Tuning a minibinder against a Hymenobacter lipocalin-like protein

The binder covers a stretch of strands and loops on a lipocalin-like domain-containing protein from Hymenobacter, a surface with many aromatic and acidic side chains. All structures and binding effects described here are predicted by computer, not measured in a laboratory.

Target sequence: MPRTIYLFLLSLLVFCSACKKEKEEAKPAPALEGRWEYKSTTEYTYDANGKVVSQKESVNPDPYHMDITTTTLTYIDARTNQPESYPSNIKREGDILYFLPGTSTKGQILNLTEHTLTLRYDNRWGNPGAALLYAFDEHYVR

Starting binder, 80 residues: MSEEERKEKIKKIAKKILEEEDEEIDEEVIEAILSNPMAFVFFFLLEKNPDIDPDELKERILKIMRAVRKARAKVAAEEQ

The predicted pose of the binder on its target:
């Protein structure tokens, strides 16, 4: 009886250690979830053929963070650490981040490392029949 | 206060702040800012106002966001 409990507990410990080890060794993709500090935006305009016509760097002067969970995205005023938006409901499918309800509003994850995130939005989101005219690449760090 | 009551109060206070700054902003736009990514609000407004200068639109969105921040702070203080 005590030995059987020992073997069960030992197997649980090995399982937990394997999970921690696997978690430490087998993290091939960084997590999207977390608090991201806004740094800058790259703004693009396009011609009728979808070719970039201009590219401009800009910075929103009001500092904010973006808090991402598995199901929500919330903007936080970095000066006060208070929400400045309500949480948006989100769903990630690969490199696409949908803003619910529906599937017409979305962002594209262009770059995700342990310390950097780039999210792209373009003017066709919410209006998929529109010609491509503008895109914003928002750059975040953590 | 309910979340919807708080949201309505924030919108009204933000609208008043913007009016004092000579900005006439529909509550629909303030609602969009409270509930959506800023980039989506930009594209939403650009579609509604296709002749607007994009830089002017960005500055207008920043003004609205600042008014919302002030309105949220005021509502939070009143709830204390």
């Amino acid at each position: 009886m005590p030995r059987t409990i020992y073997l069960f507990l030992l197997s649980l410990l090995v399982f937990c250690s394997a999970c921690k080890k696997e978690k430490e060794e087998a993290k091939p993709a960084p997590a999207l979830e977390g608090r991201w500090e806004y740094k800058s935006t790259t703004e693009y305009t396009y011609d009728a053929n979808g070719k970039v016509v201009s590219q401009k760097e800009s910075v929103n002067p009001d500092p904010y963070h973006m808090d991402i969970t598995t199901t929500t995205l919330t903007y936080i005023d970095a000066r006060t650490n208070q929400p400045e938006s309500y949480p948006s409901n989100i769903k990630r499918e690969g490199d696409i981040l949908y803003f619910l309800p529906g599937t017409s509003t979305k962002g594209q994850i262009l770059n995700l490392t342990e310390h950097t995130l780039t999210l792209r939005y373009d003017n066709r989101w919410g209006n998929p029949g529109a010609a491509l005219l503008y895109a914003f690449d928002e750059h975040y760090v953590r | 206060m309910s979340e919807e009551e708080r949201k309505e109060k924030i919108k009204k206070i933000a609208k008043k702040i913007l009016e004092e700054e000579d900005e006439e902003i529909d509550e629909e736009v303030i609602e969009a800012i409270l509930s959506n990514p800023m980039a989506f609000v930009f594209f939403f407004l650009l579609e509604k106002n296709p002749d607007i200068d994009p830089d002017e639109l960005k500055e207008r969105i920043l003004k609205i966001m600042r008014a919302v921040r002030k309105a949220r702070a005021k509502v939070a203080a009143e709830e204390q």

The binder's Pro37 and third helix, including Ala39, Phe40, Phe42 and Phe43, rest on an aromatic patch formed by the target's Tyr75, Phe99, Tyr121, Trp125, Tyr134 and Phe136. Its fourth helix offers lysine and arginine to the target's Glu43, Asp62, Asp77 and Glu84, and its first two helices meet the target loop around Tyr86. This design is the initial running best, the one each candidate is built from and compared with.

The first candidate combines F42M and F43Y, and is predicted to bind far more weakly. In the running best, binder Phe42 lies against target Phe136, while binder Phe43 touches target Tyr121, Asp122, Asn123, Tyr134 and Phe136. The candidate has no reliable bound position, so any cost of losing one ring or adding a hydroxyl to the other is an inference.

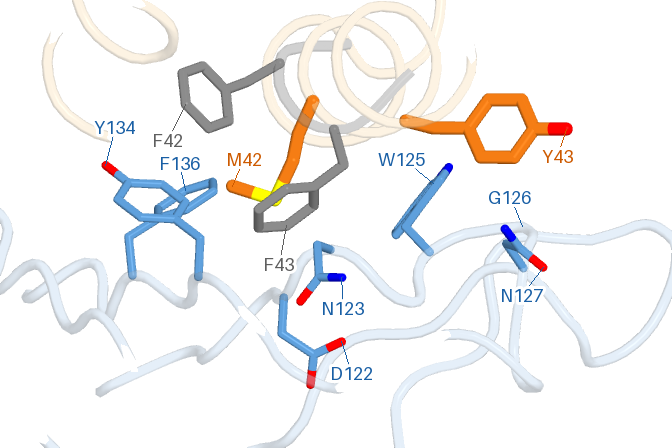
F42M and F43Y near target Asn123, Tyr134 and Phe136, with old side chains gray, new ones orange and target residues blue. Throughout, dashed lines are the polar contacts of just the one model drawn; the description keeps to bonds found in a majority of the models.

With A39K and F42Y, the modelled interaction gets much weaker. Again no placement is trustworthy. Binder Ala39 had fitted against target Tyr121, where a long, charged lysine may lack room, and the new tyrosine brings a hydroxyl to the contact with target Phe136.

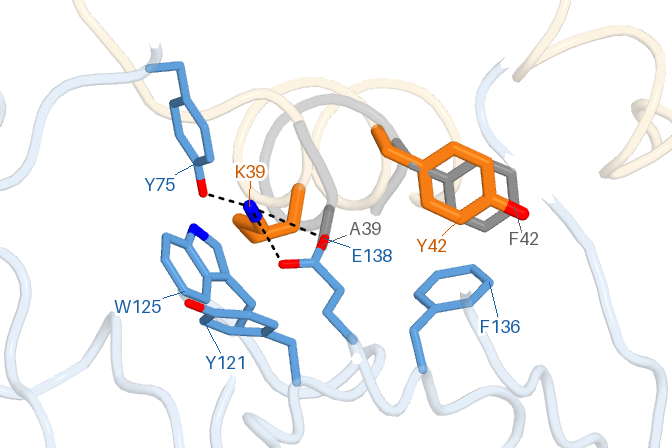
A39K and F42Y with target Tyr121, Trp125 and Phe136.

The set K7V, F42R and P54N is computed to be strongly unfavorable. The original side chains touched target Tyr86, Phe136 and Tyr134, respectively. The model cannot dock this candidate convincingly, leaving the three effects unresolved.

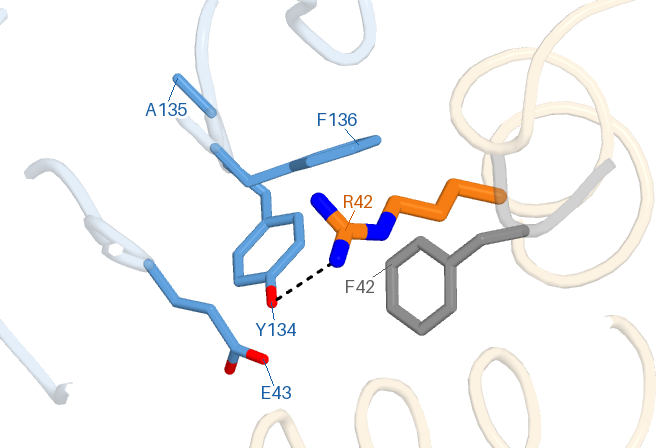
F42R beside target Glu43, Tyr134 and Phe136.

Next come R6L, A39E and L62Q, which are far inferior by the score. Binder position 6 still grazes target Tyr86, and position 62 still meets target Pro61. The new Glu39 reaches target Tyr121 and Phe136 but also approaches target Glu138, and repulsion between the two acids plausibly contributes.

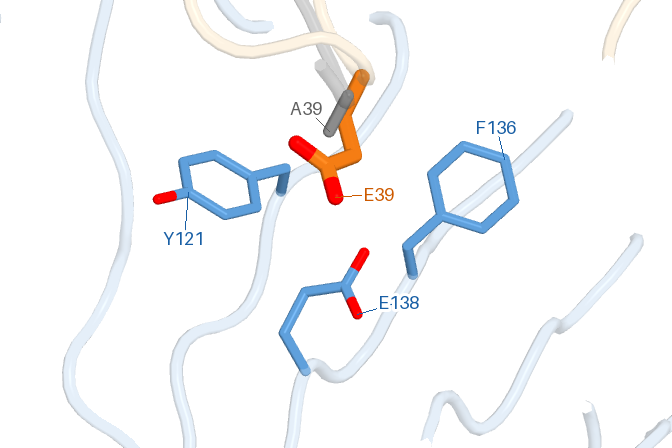
A39E among target Tyr121, Phe136 and Glu138.

A candidate carrying N36L and I52L is predicted to bind more tightly and becomes the running best. Binder Asn36 had brushed target Tyr75 and Ser88; leucine extends that light contact to Phe99 and Thr105. Binder position 52 makes no lasting contact either way, while binder Phe42 adds target Tyr134 to its partners. A nonpolar residue may suit the edge of the aromatic patch, though neither mutation is tested alone.

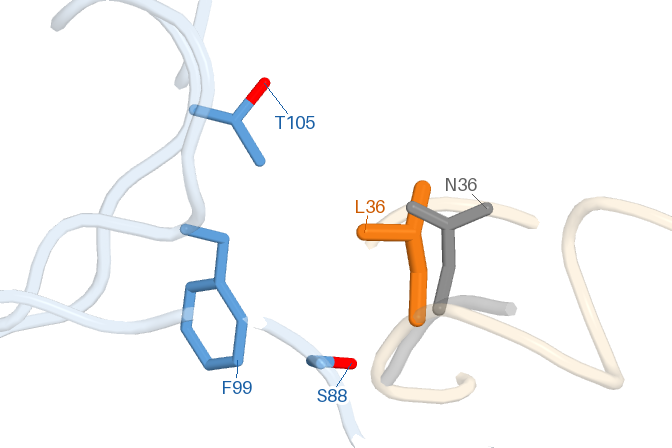
N36L with target Ser88, Phe99 and Thr105.

When F42A, L46M and R69N are introduced, the modelled interaction gets far weaker. Binder Arg69 had formed salt bridges with target Asp77 and Glu84 and a hydrogen bond to the backbone of target Pro63. The short, neutral asparagine keeps none of these. Binder Met46 preserves the contact with target Tyr134, but Ala42 loses it, so both charge pairing and packing suffer.

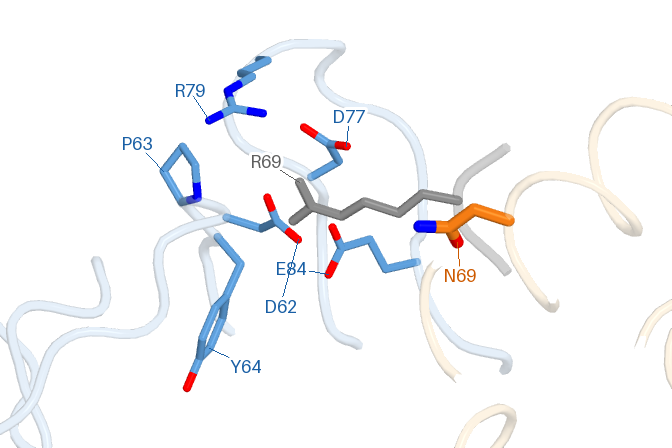
R69N facing target Asp62, Pro63, Asp77 and Glu84.

The pair F40D and A73W is much inferior by the score. Binder Phe40 had spanned target Phe99, Thr105, Lys106, Tyr121 and Trp125, whereas aspartate touches only Thr105. Binder Trp73 gains a hydrogen bond to target Asp77 and leans on target Arg79, apparently too little to offset replacing a well-packed ring with a small acid.

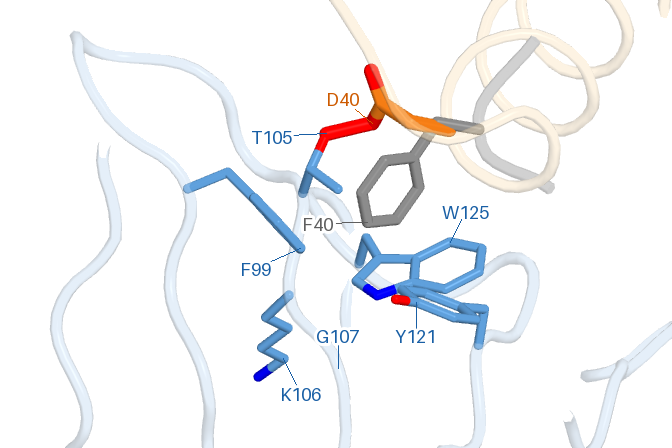
F40D with target Phe99, Thr105, Tyr121 and Trp125.

Substituting two leucines, A39L and R69L, is computed to be highly unfavorable. No dependable complex emerges. Leucine may crowd target Tyr121 and Phe136 where alanine fitted, and at binder position 69 it has no charge to offer the target's acids.

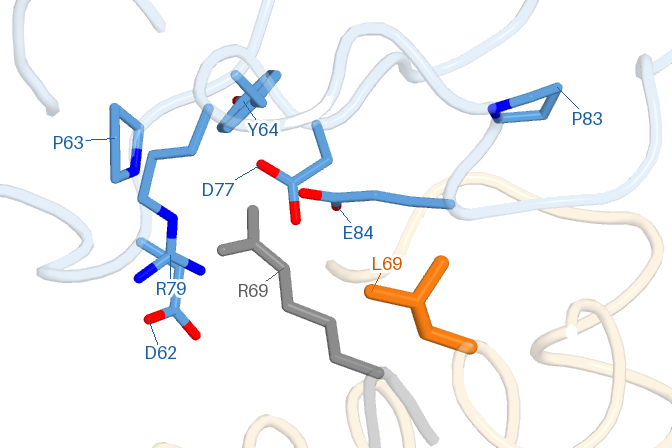
R69L near target Asp62, Asp77 and Glu84.

The candidate with L36I, F44K and R69E is predicted to bind much more weakly. Binder Glu69 pairs with target Arg79, but gives up the bridges to Asp77 and Glu84 and sits near the like charge of Asp62. This site seems to prefer a positive residue. The light contacts of binder position 36 with target Phe99 and Thr105, and of position 44 with target Trp125, also disappear.

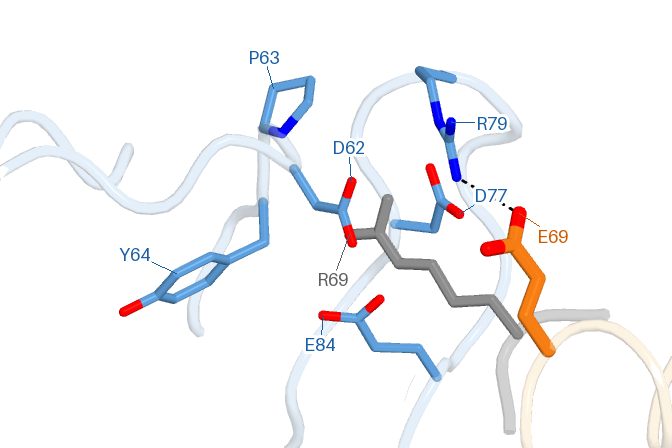
R69E among target Asp62, Asp77, Arg79 and Glu84.

A39S together with F42G makes the modelled interaction far weaker. Binder Ser39 retains alanine's packing and adds a hydrogen bond to target Glu138. Binder Gly42, however, abandons target Tyr134 and Phe136. The missing ring, along with glycine's tendency to loosen a helix, is the likelier explanation.

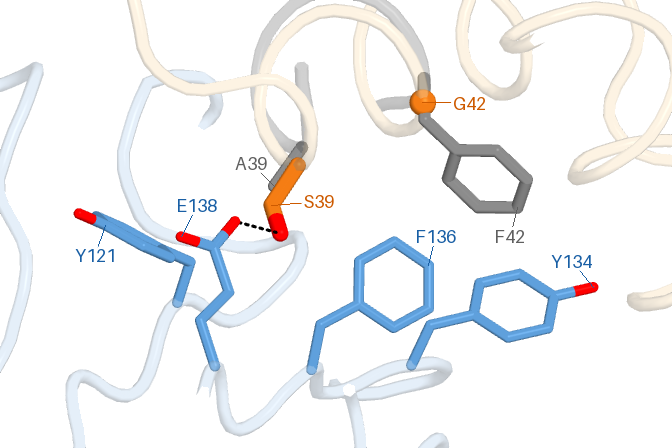
A39S and F42G with target Tyr121, Tyr134, Phe136 and Glu138.

After E3R, D26L and L52I, the score is essentially unchanged, and the running best stays. Binder position 3 only skims target Tyr86 with either charge, and positions 26 and 52 make no persistent contact. Since this candidate restores Ile52 at little apparent cost, the earlier gain more probably came from N36L.

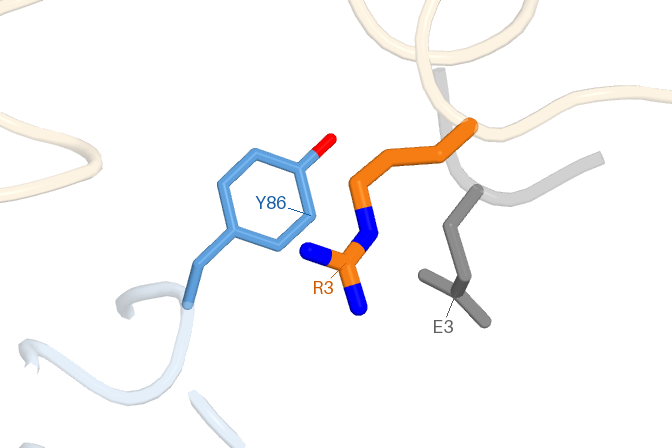
E3R next to target Tyr86.

The combination L34I, K58H and R66N proves far inferior by the score. Binder Ile34 keeps leucine's packing and backbone hydrogen bond with target Tyr86. Binder His58 touches target Phe136, but makes only a hydrogen bond to target Glu43 where lysine made a salt bridge. Binder Asn66 loses the bridge to target Asp62, and Arg69 loses its own to target Asp77. The loss of three charge pairs is a plausible cause.

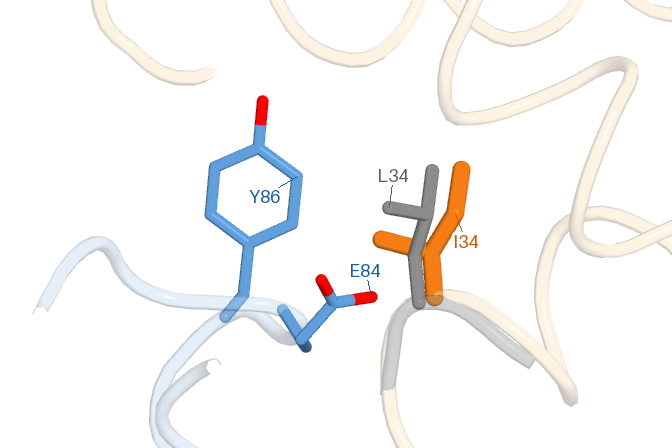
L34I beside target Glu84 and Tyr86.

With S35N, F42R and R66I, binding is predicted to be much weaker. The backbone hydrogen bond between binder position 35 and target Ser88 survives. Binder Arg42 holds target Phe136 but not Tyr134, and Ile66 cannot pair with target Asp62. Binder Pro37, Phe40 and Phe43 each shed an aromatic partner, suggesting a poorer fit across the patch.

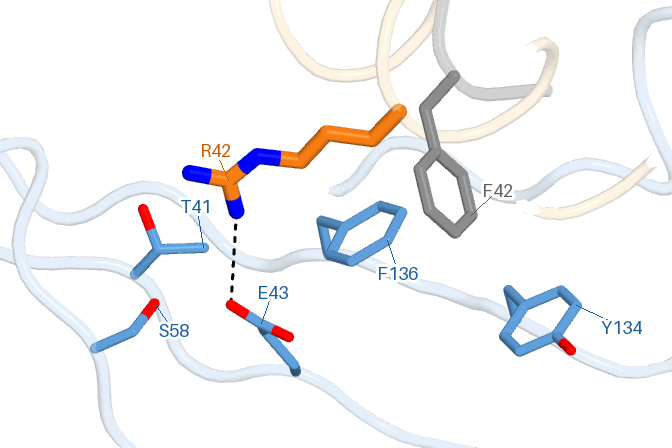
F42R with target Glu43, Tyr134 and Phe136.

Combining L34K, F42V and F43K is computed to be very unfavorable. The model finds no credible binding arrangement. All three original side chains lay against target rings, and exchanging them for two lysines and a small valine presumably removes too much nonpolar contact.

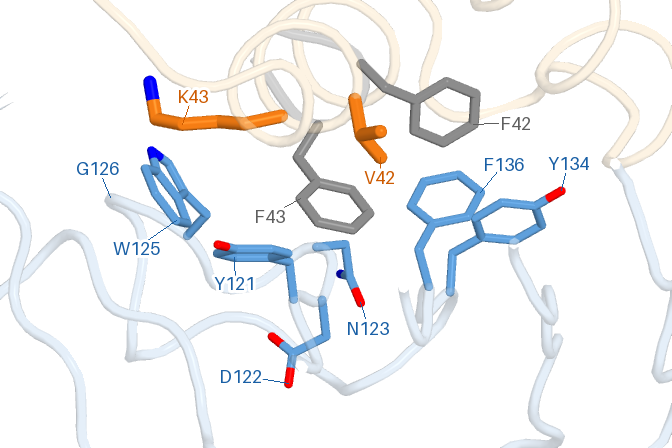
F42V and F43K near target Tyr121, Trp125, Tyr134 and Phe136.

For I33A, M38N and R72Y, the modelled interaction gets stronger, and this candidate becomes the running best. Binder Arg72 had touched target Glu84 and hydrogen-bonded to the backbone of Pro83; tyrosine instead lies along target Pro83, Glu84, Ser85 and Tyr86. Binder Ala33 and Asn38 make faint new contacts with target Ser85 and Asn60, respectively. Binder Leu34 trades its packing on target Tyr86 for a backbone hydrogen bond with Ser85, while binder Glu3 and Ile10 close against Tyr86. A snugger fit around this loop probably explains the gain, but the three mutations share the credit.

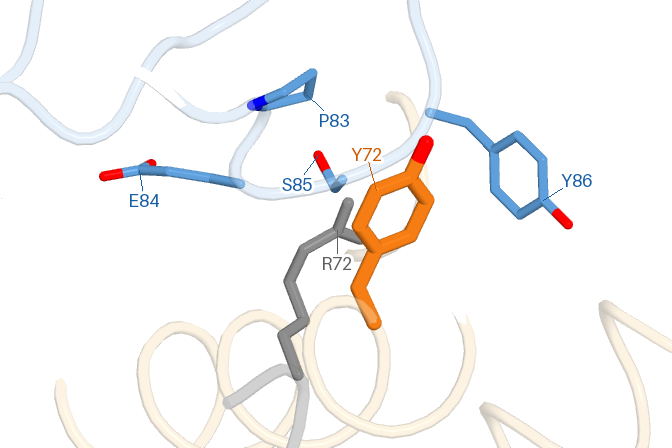
R72Y alongside target Pro83, Glu84, Ser85 and Tyr86.

A candidate bearing E21Q, I25V and S35V is predicted to bind more weakly. Binder positions 21 and 25 remain without stable contacts. Binder Val35 keeps the backbone hydrogen bond with target Ser88 and adds packing on Tyr86, and binder Tyr72 gains a hydrogen bond to the backbone of target Ser85. However, binder Leu34 loses its bond to Ser85, and Arg69 its bridge to target Asp77. These mixed changes do not clearly explain the decline.

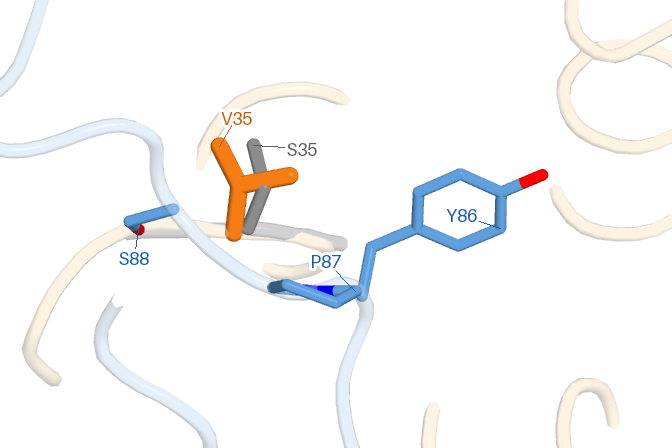
S35V near target Tyr86, Pro87 and Ser88.

The best design overall therefore carries I33A, N36L, M38N, I52L and R72Y. It is far superior to the start by the score, and its interface is modelled with confidence.

Final binder: MSEEERKEKIKKIAKKILEEEDEEIDEEVIEAALSLPNAFVFFFLLEKNPDLDPDELKERILKIMRAVRKAYAKVAAEEQ

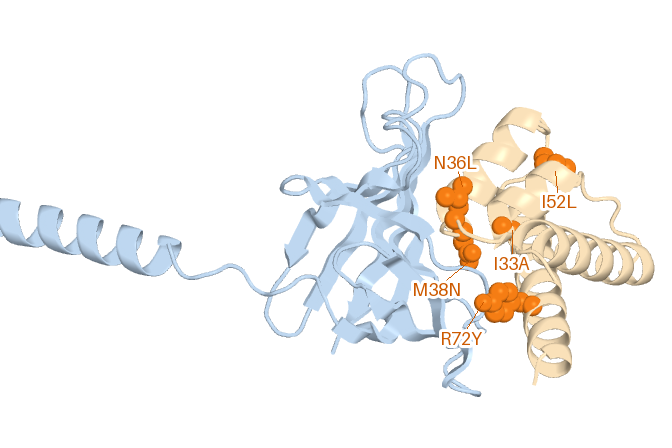
The final complex, with the target pale blue, the binder pale orange and side chains that differ from the start as orange spheres.

The predictions favor a nonpolar core against the target's aromatic patch: binder Pro37, a small alanine at 39, phenylalanines at 40, 42 and 43, and probably leucine at the edge in position 36. They favor long, positive side chains at binder positions 58, 66 and 69, facing target Glu43, Asp62, Asp77 and Glu84. Around the target's Tyr86 loop, they favor tyrosine at binder position 72, packing from the first helix, and backbone hydrogen bonds at positions 34 and 35. The changes to avoid are shrinking the core rings or making them more polar, placing bulk or charge at position 39, and neutralizing or reversing the positive charges. Because the mutations come in groups, these preferences are inferred from recurring patterns rather than established one residue at a time.